Biochemist: The target is an N-6 DNA methylase from Bacillales: MTKINRINELLGIDDSYKAPARLMEILYDKPERERLFKAFLDEFNYDVTYDWFREYFEDEHADRKKKKQDFTPQSINELITQLAGTDDYNGLHYEPCAGTGGMTITAWNRDRMKHSPFDYKPSWYVYHCEELSDRALPFLLFNTLIRGMNAIIVHCDALSRKAYGAFFVQNDYDDHLKFSSLNVLPYTEQVAKELGVTWAEQRYKPLIETPGIPAHVLNPTPRGEVSEFTKAVYAIRKITENGR

The starting nanobody, numbered sequentially like the target, is: QVQLVESGGGLVQAGGSLRLSCAASGRLSSDIWIGWFRQAPGKEREIVGAIQRSSGNTYYADSVRGRVTISRDYAQNTVYLQMNSLKPEDTAVYYCAAILLIRGADDPDDSFRYYWGQGTQVTVSS

This is the structural model for those sequences.
Amino acid sequence: MTKINRINELLGIDDSYKAPARLMEILYDKPERERLFKAFLDEFNYDVTYDWFREYFEDEHADRKKKKQDFTPQSINELITQLAGTDDYNGLHYEPCAGTGGMTITAWNRDRMKHSPFDYKPSWYVYHCEELSDRALPFLLFNTLIRGMNAIIVHCDALSRKAYGAFFVQNDYDDHLKFSSLNVLPYTEQVAKELGVTWAEQRYKPLIETPGIPAHVLNPTPRGEVSEFTKAVYAIRKITENGR
Amino acid sequence: QVQLVESGGGLVQAGGSLRLSCAASGRLSSDIWIGWFRQAPGKEREIVGAIQRSSGNTYYADSVRGRVTISRDYAQNTVYLQMNSLKPEDTAVYYCAAILLIRGADDPDDSFRYYWGQGTQVTVSS
Repeated sequence: MTKINRINELLGIDDSYKAPARLMEILYDKPERERLFKAFLDEFNYDVTYDWFREYFEDEHADRKKKKQDFTPQSINELITQLAGTDDYNGLHYEPCAGTGGMTITAWNRDRMKHSPFDYKPSWYVYHCEELSDRALPFLLFNTLIRGMNAIIVHCDALSRKAYGAFFVQNDYDDHLKFSSLNVLPYTEQVAKELGVTWAEQRYKPLIETPGIPAHVLNPTPRGEVSEFTKAVYAIRKITENGR
Repeated sequence: QVQLVESGGGLVQAGGSLRLSCAASGRLSSDIWIGWFRQAPGKEREIVGAIQRSSGNTYYADSVRGRVTISRDYAQNTVYLQMNSLKPEDTAVYYCAAILLIRGADDPDDSFRYYWGQGTQVTVSS
């Protein structure tokens, strides 16, 4: 319980139920969220290898209400997970039920640990995460931003493909020890097509922290090219930046 | 607040082997690297290699690749540097360092925080 109380104190809340909404407010304010990131890093001794929110989120979930679980048999869930894949050849990681990002962090950590801390470049890997829970999504954004990931985060139902918003988490400097910028993807049909979704609503207000797409995100070295999917999403961001 | 103590240095003949130990204490995150560095007389301190505490993943400088092995005992918070086929040019003070990755530093030069041991002398005679 000590860590749960510390997280509440860091977020400036008195009840963990308030955390998703409060965190989303903080994430939209780059100076405030980066101060929060530094406070979390100090609290957790700079150990970014795991999801600090796993017990926090589970505890809040258990206290509030009975789970309405869609109980698909475990064997079918395992098959769906294997077919969707959690790793991809060429540095793309796809995860259709990311939660707060625990498995995303595990994959990210394996990817960066293939390299020395002196050589690793975030541009070598892109993390594509889908999550339905509006309560989990702010933590997923937090976890990808603080780690300096390049990530495509989609608030959607992975089965029905109904989406409520999408974000591009971008490492602006190709420096794995810098925090990422937060960018909301436009609610256009082109973006929906590239993500394979249908817009059910425009839940998230506009935010573009980095209007340009750095060359290292589009043409990474030395691993070669970013996936065609990621290039398509970046091209759509570029069209939107130019007013098209 | 990390403290590091090296041991195992000494005199060895060329072609011989030596194993250095680094005992770490204090608050150690799993996202910390333990590195071995050396400094020969009149030269700058240089990295020999490093190991990630949590994963055991290793990095080796090109100058020593194939002749050294870094390993760890996670339970004892100890890291080892096994050096084989030693040459007189390997003579140096060997330092253990904890390397903490500092995310969000304002100055890129502050992205790594080092905690140094006292060093242990390795002398390779011909």

Structural biologist: All structures and binding outcomes here are computer predictions, not measurements.

Biochemist: What do S111F and Y114W do in the binder's CDR3?

Structural biologist: The pair ranks lower than the start. Ser111 touches target Leu177, while Phe111 also reaches Asp175 and Lys178. Trp114 rests against target Phe118, which Tyr114 only grazes. However, binder Ile47 leaves Phe118, and binder Asn57 loses its hydrogen bond to target Met113, so the added bulk may unsettle other contacts.

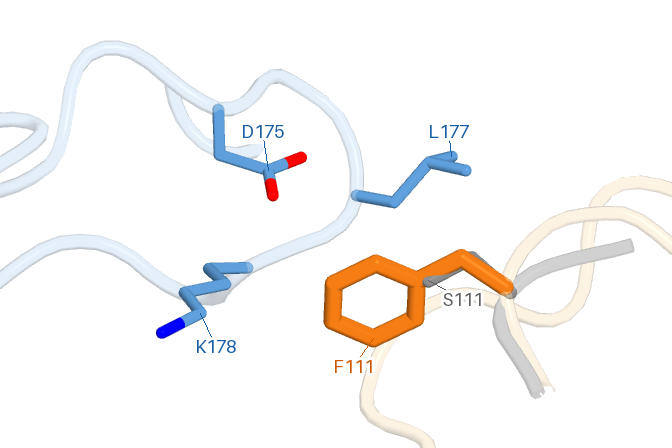
S111F beside target Asp175, Leu177 and Lys178, with the old side chain gray, the new one orange and target residues blue. Each close-up shows one of several predicted models, with close polar atoms joined by dashes; some don't hold up in repeat predictions, and the text doesn't count them.

Biochemist: And F112Y, in the same loop?

Structural biologist: Predicted affinity falls. Phe112 lies against target Pro117, Phe118 and Leu177. Tyrosine keeps only Leu177 and hydrogen-bonds to target His176. The binder also shifts, breaking its Asp31 salt bridge to target Arg112, which may contribute. The start remains the working design.

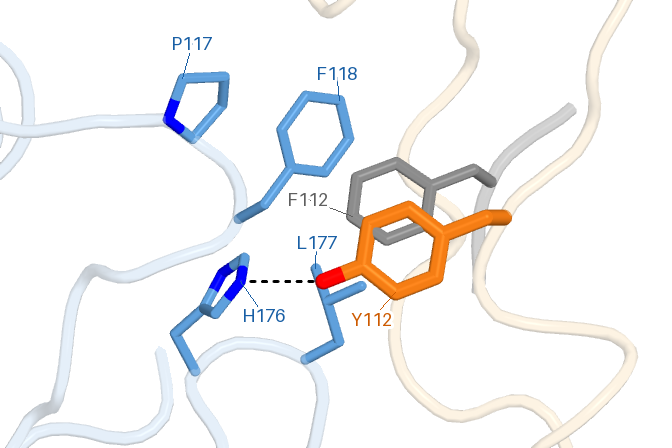
F112Y with target Pro117, Phe118, His176 and Leu177.

Biochemist: What about S30N in CDR1 with R103F in CDR3?

Structural biologist: This version is predicted to bind more tightly and becomes the working design. Arg103 sits among the target's hydrophobic Leu41, Val48, Trp108 and Leu177, near the like charge of its Arg112. Phenylalanine keeps those hydrophobic partners, adds target Arg147 and removes the charge, though a hydrogen bond to target His176's backbone goes. That seems a better chemical match, but the step cannot separate it from Asn30, which preserves serine's hydrogen bond to target Asp47.

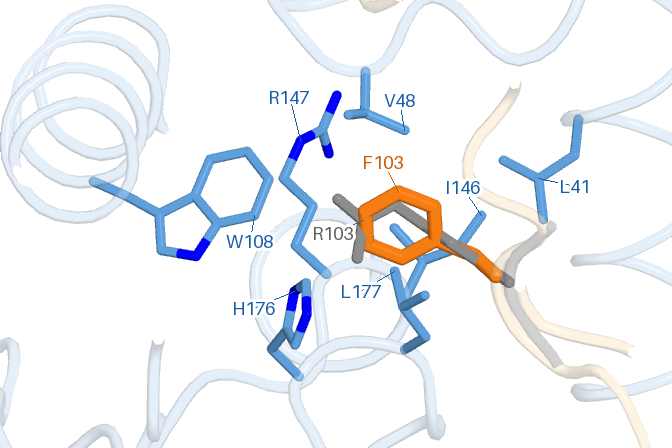
R103F among target Leu41, Val48, Trp108, Arg147 and Leu177.

Biochemist: How do N57L in CDR2 and I102L in CDR3 fare?

Structural biologist: Together they are expected to hurt. Leu57 still touches target Met113 but cannot make asparagine's hydrogen bond to its backbone. Either side chain at 102 meets target Tyr46. The missing bond is a possible cause, but so is the altered shape at 102.

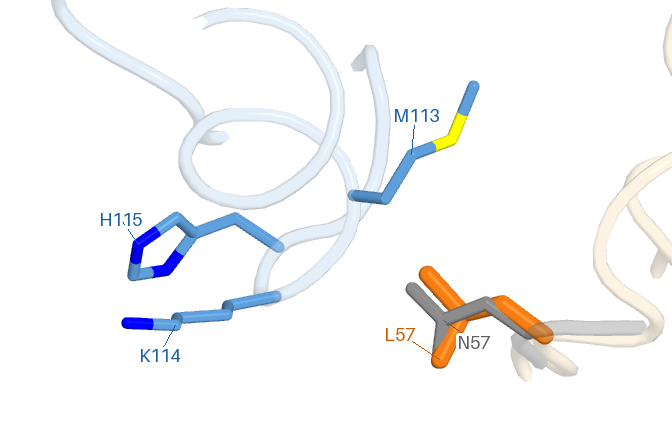
N57L near target Met113, Lys114 and His115.

Biochemist: What happens with Q52H in CDR2?

Structural biologist: Predicted affinity rises, so His52 joins the working design. Both side chains lean on target Met113, and binder Ser55 now touches it too. The ring may fit the methionine more snugly, although the contacts change little.

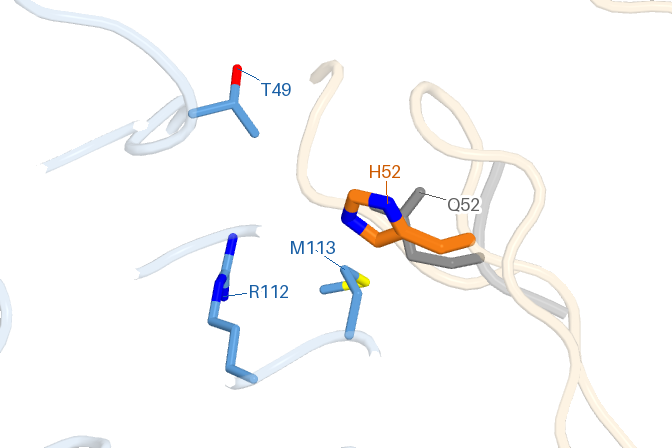
Q52H with target Thr49, Arg112 and Met113.

Biochemist: And R27L in CDR1 with S111G in CDR3?

Structural biologist: The ranking hardly moves, and neither is kept. Leu27 gives up arginine's hydrogen bond to the backbone of target Asp42 and its contact with Asn45, while Gly111 only brushes target Leu177. New contacts from binder residues 28 to 30 with target Asn45 and Asp47 may compensate.

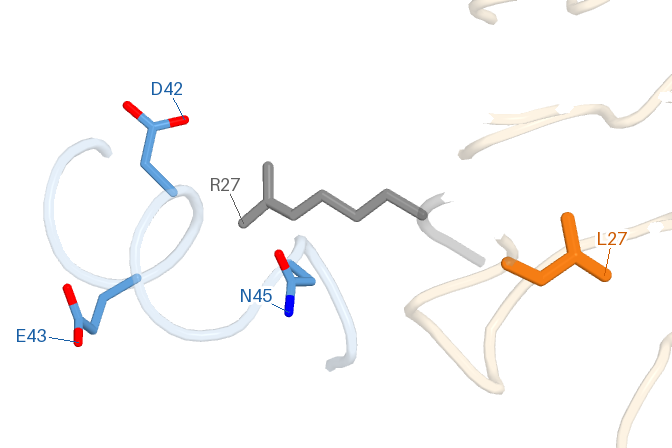
R27L near target Asp42, Glu43 and Asn45.

Biochemist: What does N57S do?

Structural biologist: Predicted affinity is about the same, so Asn57 stays. Serine touches target Met113 without the backbone hydrogen bond. That bond therefore looks dispensable, and its loss alone probably doesn't explain the N57L and I102L result.

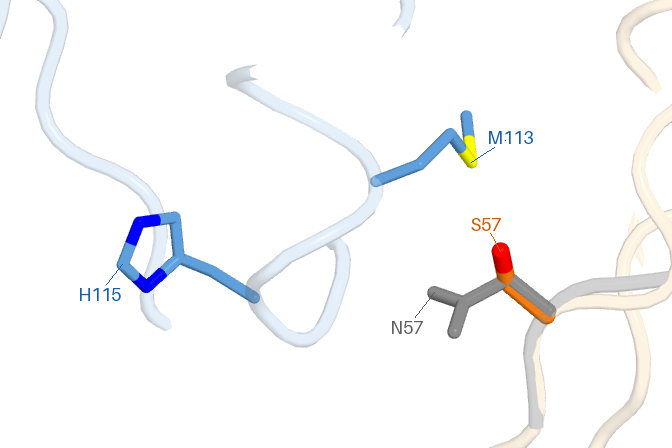
N57S beside target Met113 and His115.

Biochemist: How about L101F and F103D in CDR3?

Structural biologist: That design is predicted to bind far more weakly. Leu101 contacts target Pro117 and Leu177, whereas Phe101 spreads across the target's Trp108, Arg112, Pro117, Tyr120 and His176. Asp103, though, loses nearly everything phenylalanine touches. A short, charged side chain probably suits that hydrophobic pocket poorly, but Phe101 could share the blame.

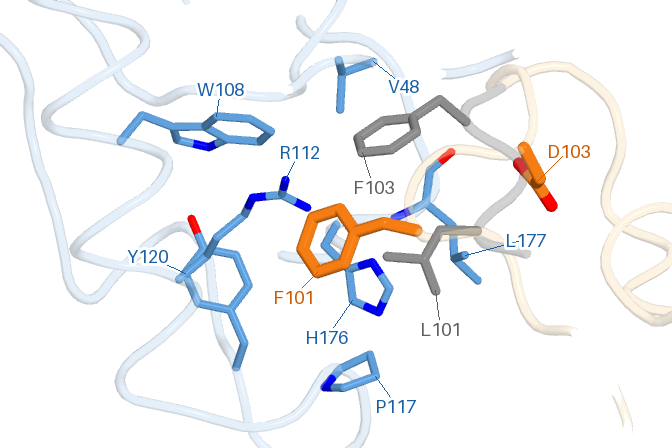
F103D and L101F with target Val48, Trp108, Arg112, Pro117 and Leu177.

Biochemist: What comes of S29I in CDR1?

Structural biologist: It ranks lower. Ser29 touches target Asn45 and hydrogen-bonds to its backbone. Isoleucine contacts target Asn45 and Tyr46 but has no hydroxyl for that bond, and binder Arg27 and Asp31 each lose a contact. A small polar residue seems to seat this loop better.

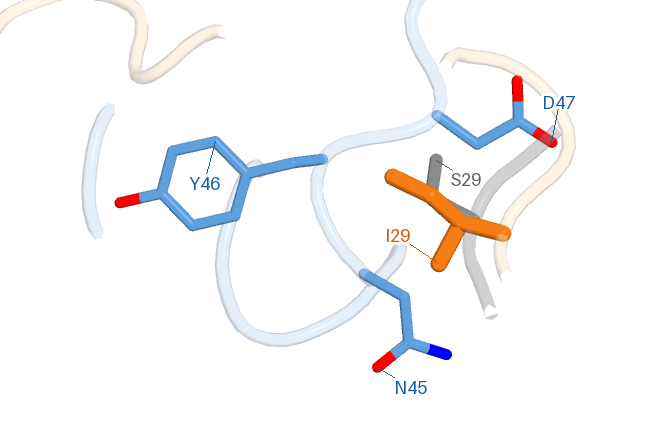
S29I beside target Asn45, Tyr46 and Asp47.

Biochemist: And D106N in CDR3?

Structural biologist: No real change is predicted, and Asp106 stays. Its salt bridge with target Lys38 becomes a hydrogen bond, suggesting that a neutral polar partner is enough.

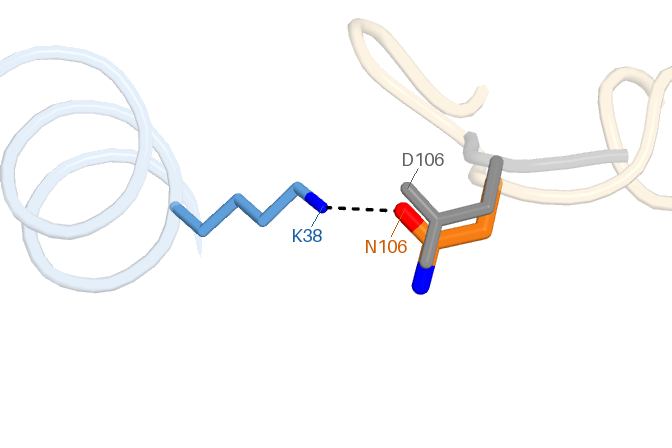
D106N with target Lys38.

Biochemist: What does R27L do by itself?

Structural biologist: It ranks level with the working design and is not adopted. Again position 27 lets go of target Asp42 and Asn45, while binder Leu28 picks up Asn45 and binder Ser29 and Asn30 add contacts to target Asp47. The loop appears able to redistribute its grip.

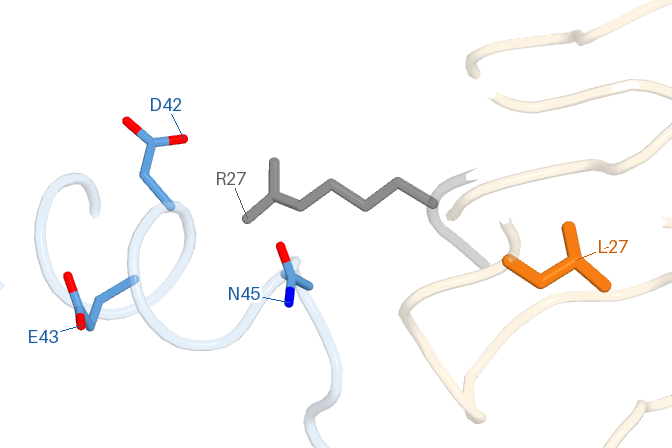
R27L with target Asp42, Glu43 and Asn45.

Biochemist: How does S29N fare?

Structural biologist: Predicted affinity falls sharply. Asn29 loses serine's hold on target Asn45 and finds no stable partner. Farther away, binder Ser55 leaves target Met113, and binder Tyr59 leaves target Phe118. Polarity alone seems insufficient at 29, so serine's small size probably matters.

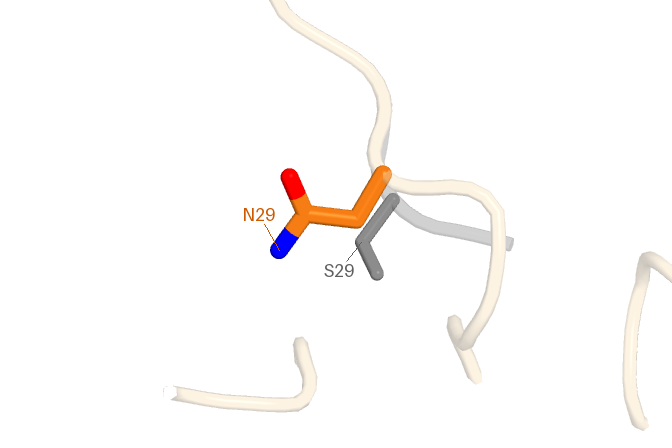
S29N, with the old binder laid onto the new pose and no target residue near enough to draw.

Biochemist: What about S54T in CDR2?

Structural biologist: It is expected to make little difference, so Ser54 remains. Serine only skims target Thr49, and threonine makes no lasting contact, as might be expected at the interface's edge.

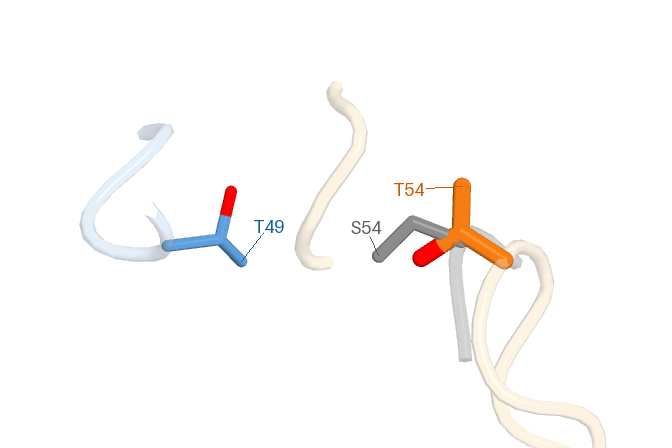
S54T near target Thr49.

Biochemist: And F103Y together with F112Y?

Structural biologist: Predicted affinity holds steady, and both phenylalanines stay. Tyr103 loses target Leu41 but keeps the other pocket contacts and hydrogen-bonds to target Arg112. Tyr112 retains target Phe118 and Leu177 while bonding to His176 and the backbone of Pro117. Since F112Y alone ranks lower in the starting design, either its effect depends on context or Tyr103 offsets it.

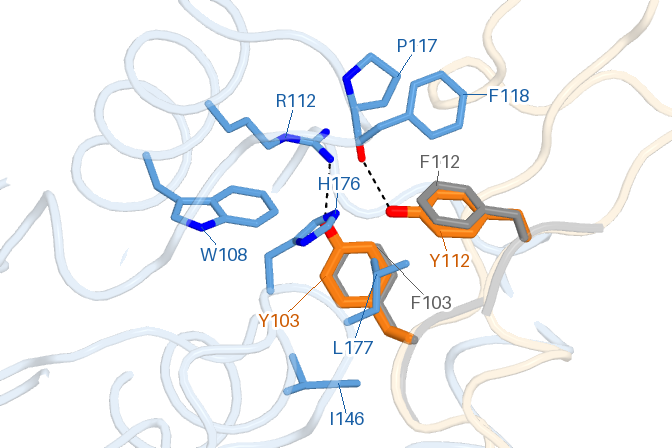
F103Y and F112Y with target Trp108, Arg112, Pro117, Phe118 and His176.

Biochemist: What does R27K change?

Structural biologist: The design ranks about the same, and Arg27 stays. Lysine keeps the charge but loses the bond to target Asp42 and scarcely reaches Asn45, further suggesting that those contacts are optional.

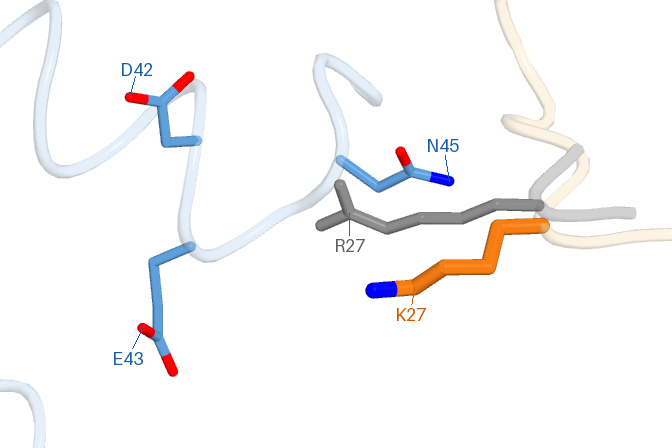
R27K near target Asp42, Glu43 and Asn45.

Biochemist: How do N30G and F103W do?

Structural biologist: Predicted affinity is lower. Gly30 still hydrogen-bonds to target Asp47, now through its backbone. Trp103 loses target Leu41 but gains Phe179 and a bond to the backbone of His176. The larger ring may fit less well, or glycine may loosen CDR1; the contacts don't settle it.

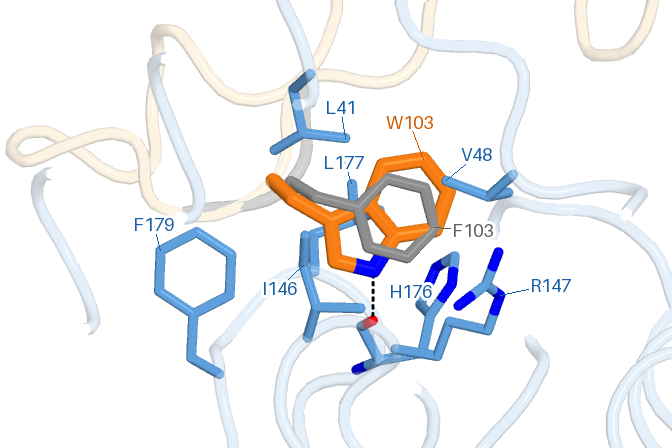
F103W among target Leu41, Val48, His176, Leu177 and Phe179.

Biochemist: And S29L with L101V?

Structural biologist: They are expected to hurt badly. Leu29 touches target Asn45 without serine's hydrogen bond, and the shorter Val101 keeps target Leu177 but loses Pro117. This fits the other replacements of Ser29, though either edit could drive the drop.

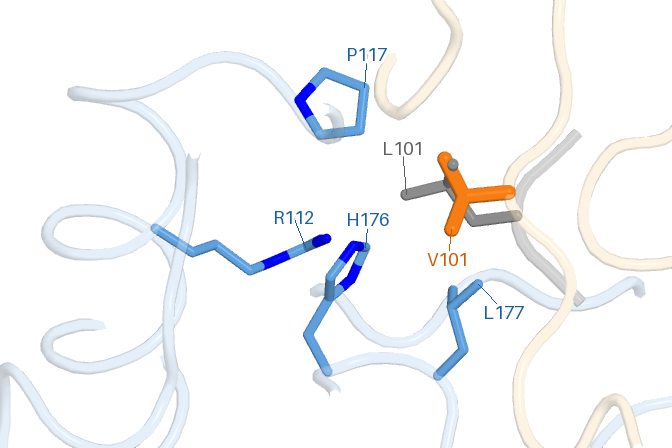
L101V with target Arg112, Pro117, His176 and Leu177.

Biochemist: Which design is best overall?

Structural biologist: The working design carrying S30N, Q52H and R103F, which has a confidently modelled interface and is predicted to bind more tightly than the start: QVQLVESGGGLVQAGGSLRLSCAASGRLSNDIWIGWFRQAPGKEREIVGAIHRSSGNTYYADSVRGRVTISRDYAQNTVYLQMNSLKPEDTAVYYCAAILLIFGADDPDDSFRYYWGQGTQVTVSS

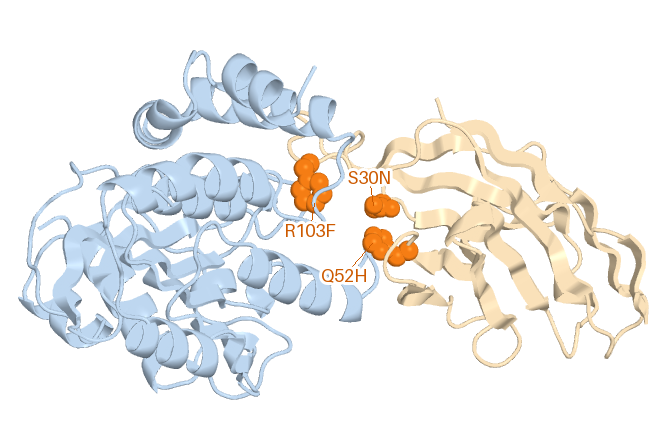
The final complex, with the target pale blue, the binder pale orange and the side chains from S30N, Q52H and R103F as orange spheres.

Biochemist: So what does this target want from a binder?

Structural biologist: The predictions favor an uncharged aromatic at binder position 103, phenylalanine or possibly tyrosine, in the pocket around target Val48, Trp108 and Leu177. They also favor hydrophobic Leu101 and Phe112 against target Pro117 and Leu177, and His52 against target Met113. In CDR1, they favor the small Ser29 bonding to the backbone of target Asn45, with Asn30 and Asp31 meeting target Asp47 and Arg112 respectively.

Binder positions 27, 54 and 106 tolerate the replacements tried, and 57 accepts serine. Avoid larger residues at 29. On the less certain evidence of paired edits, also avoid charge or tryptophan at 103, resizing Leu101, and extra bulk at 111 and 114.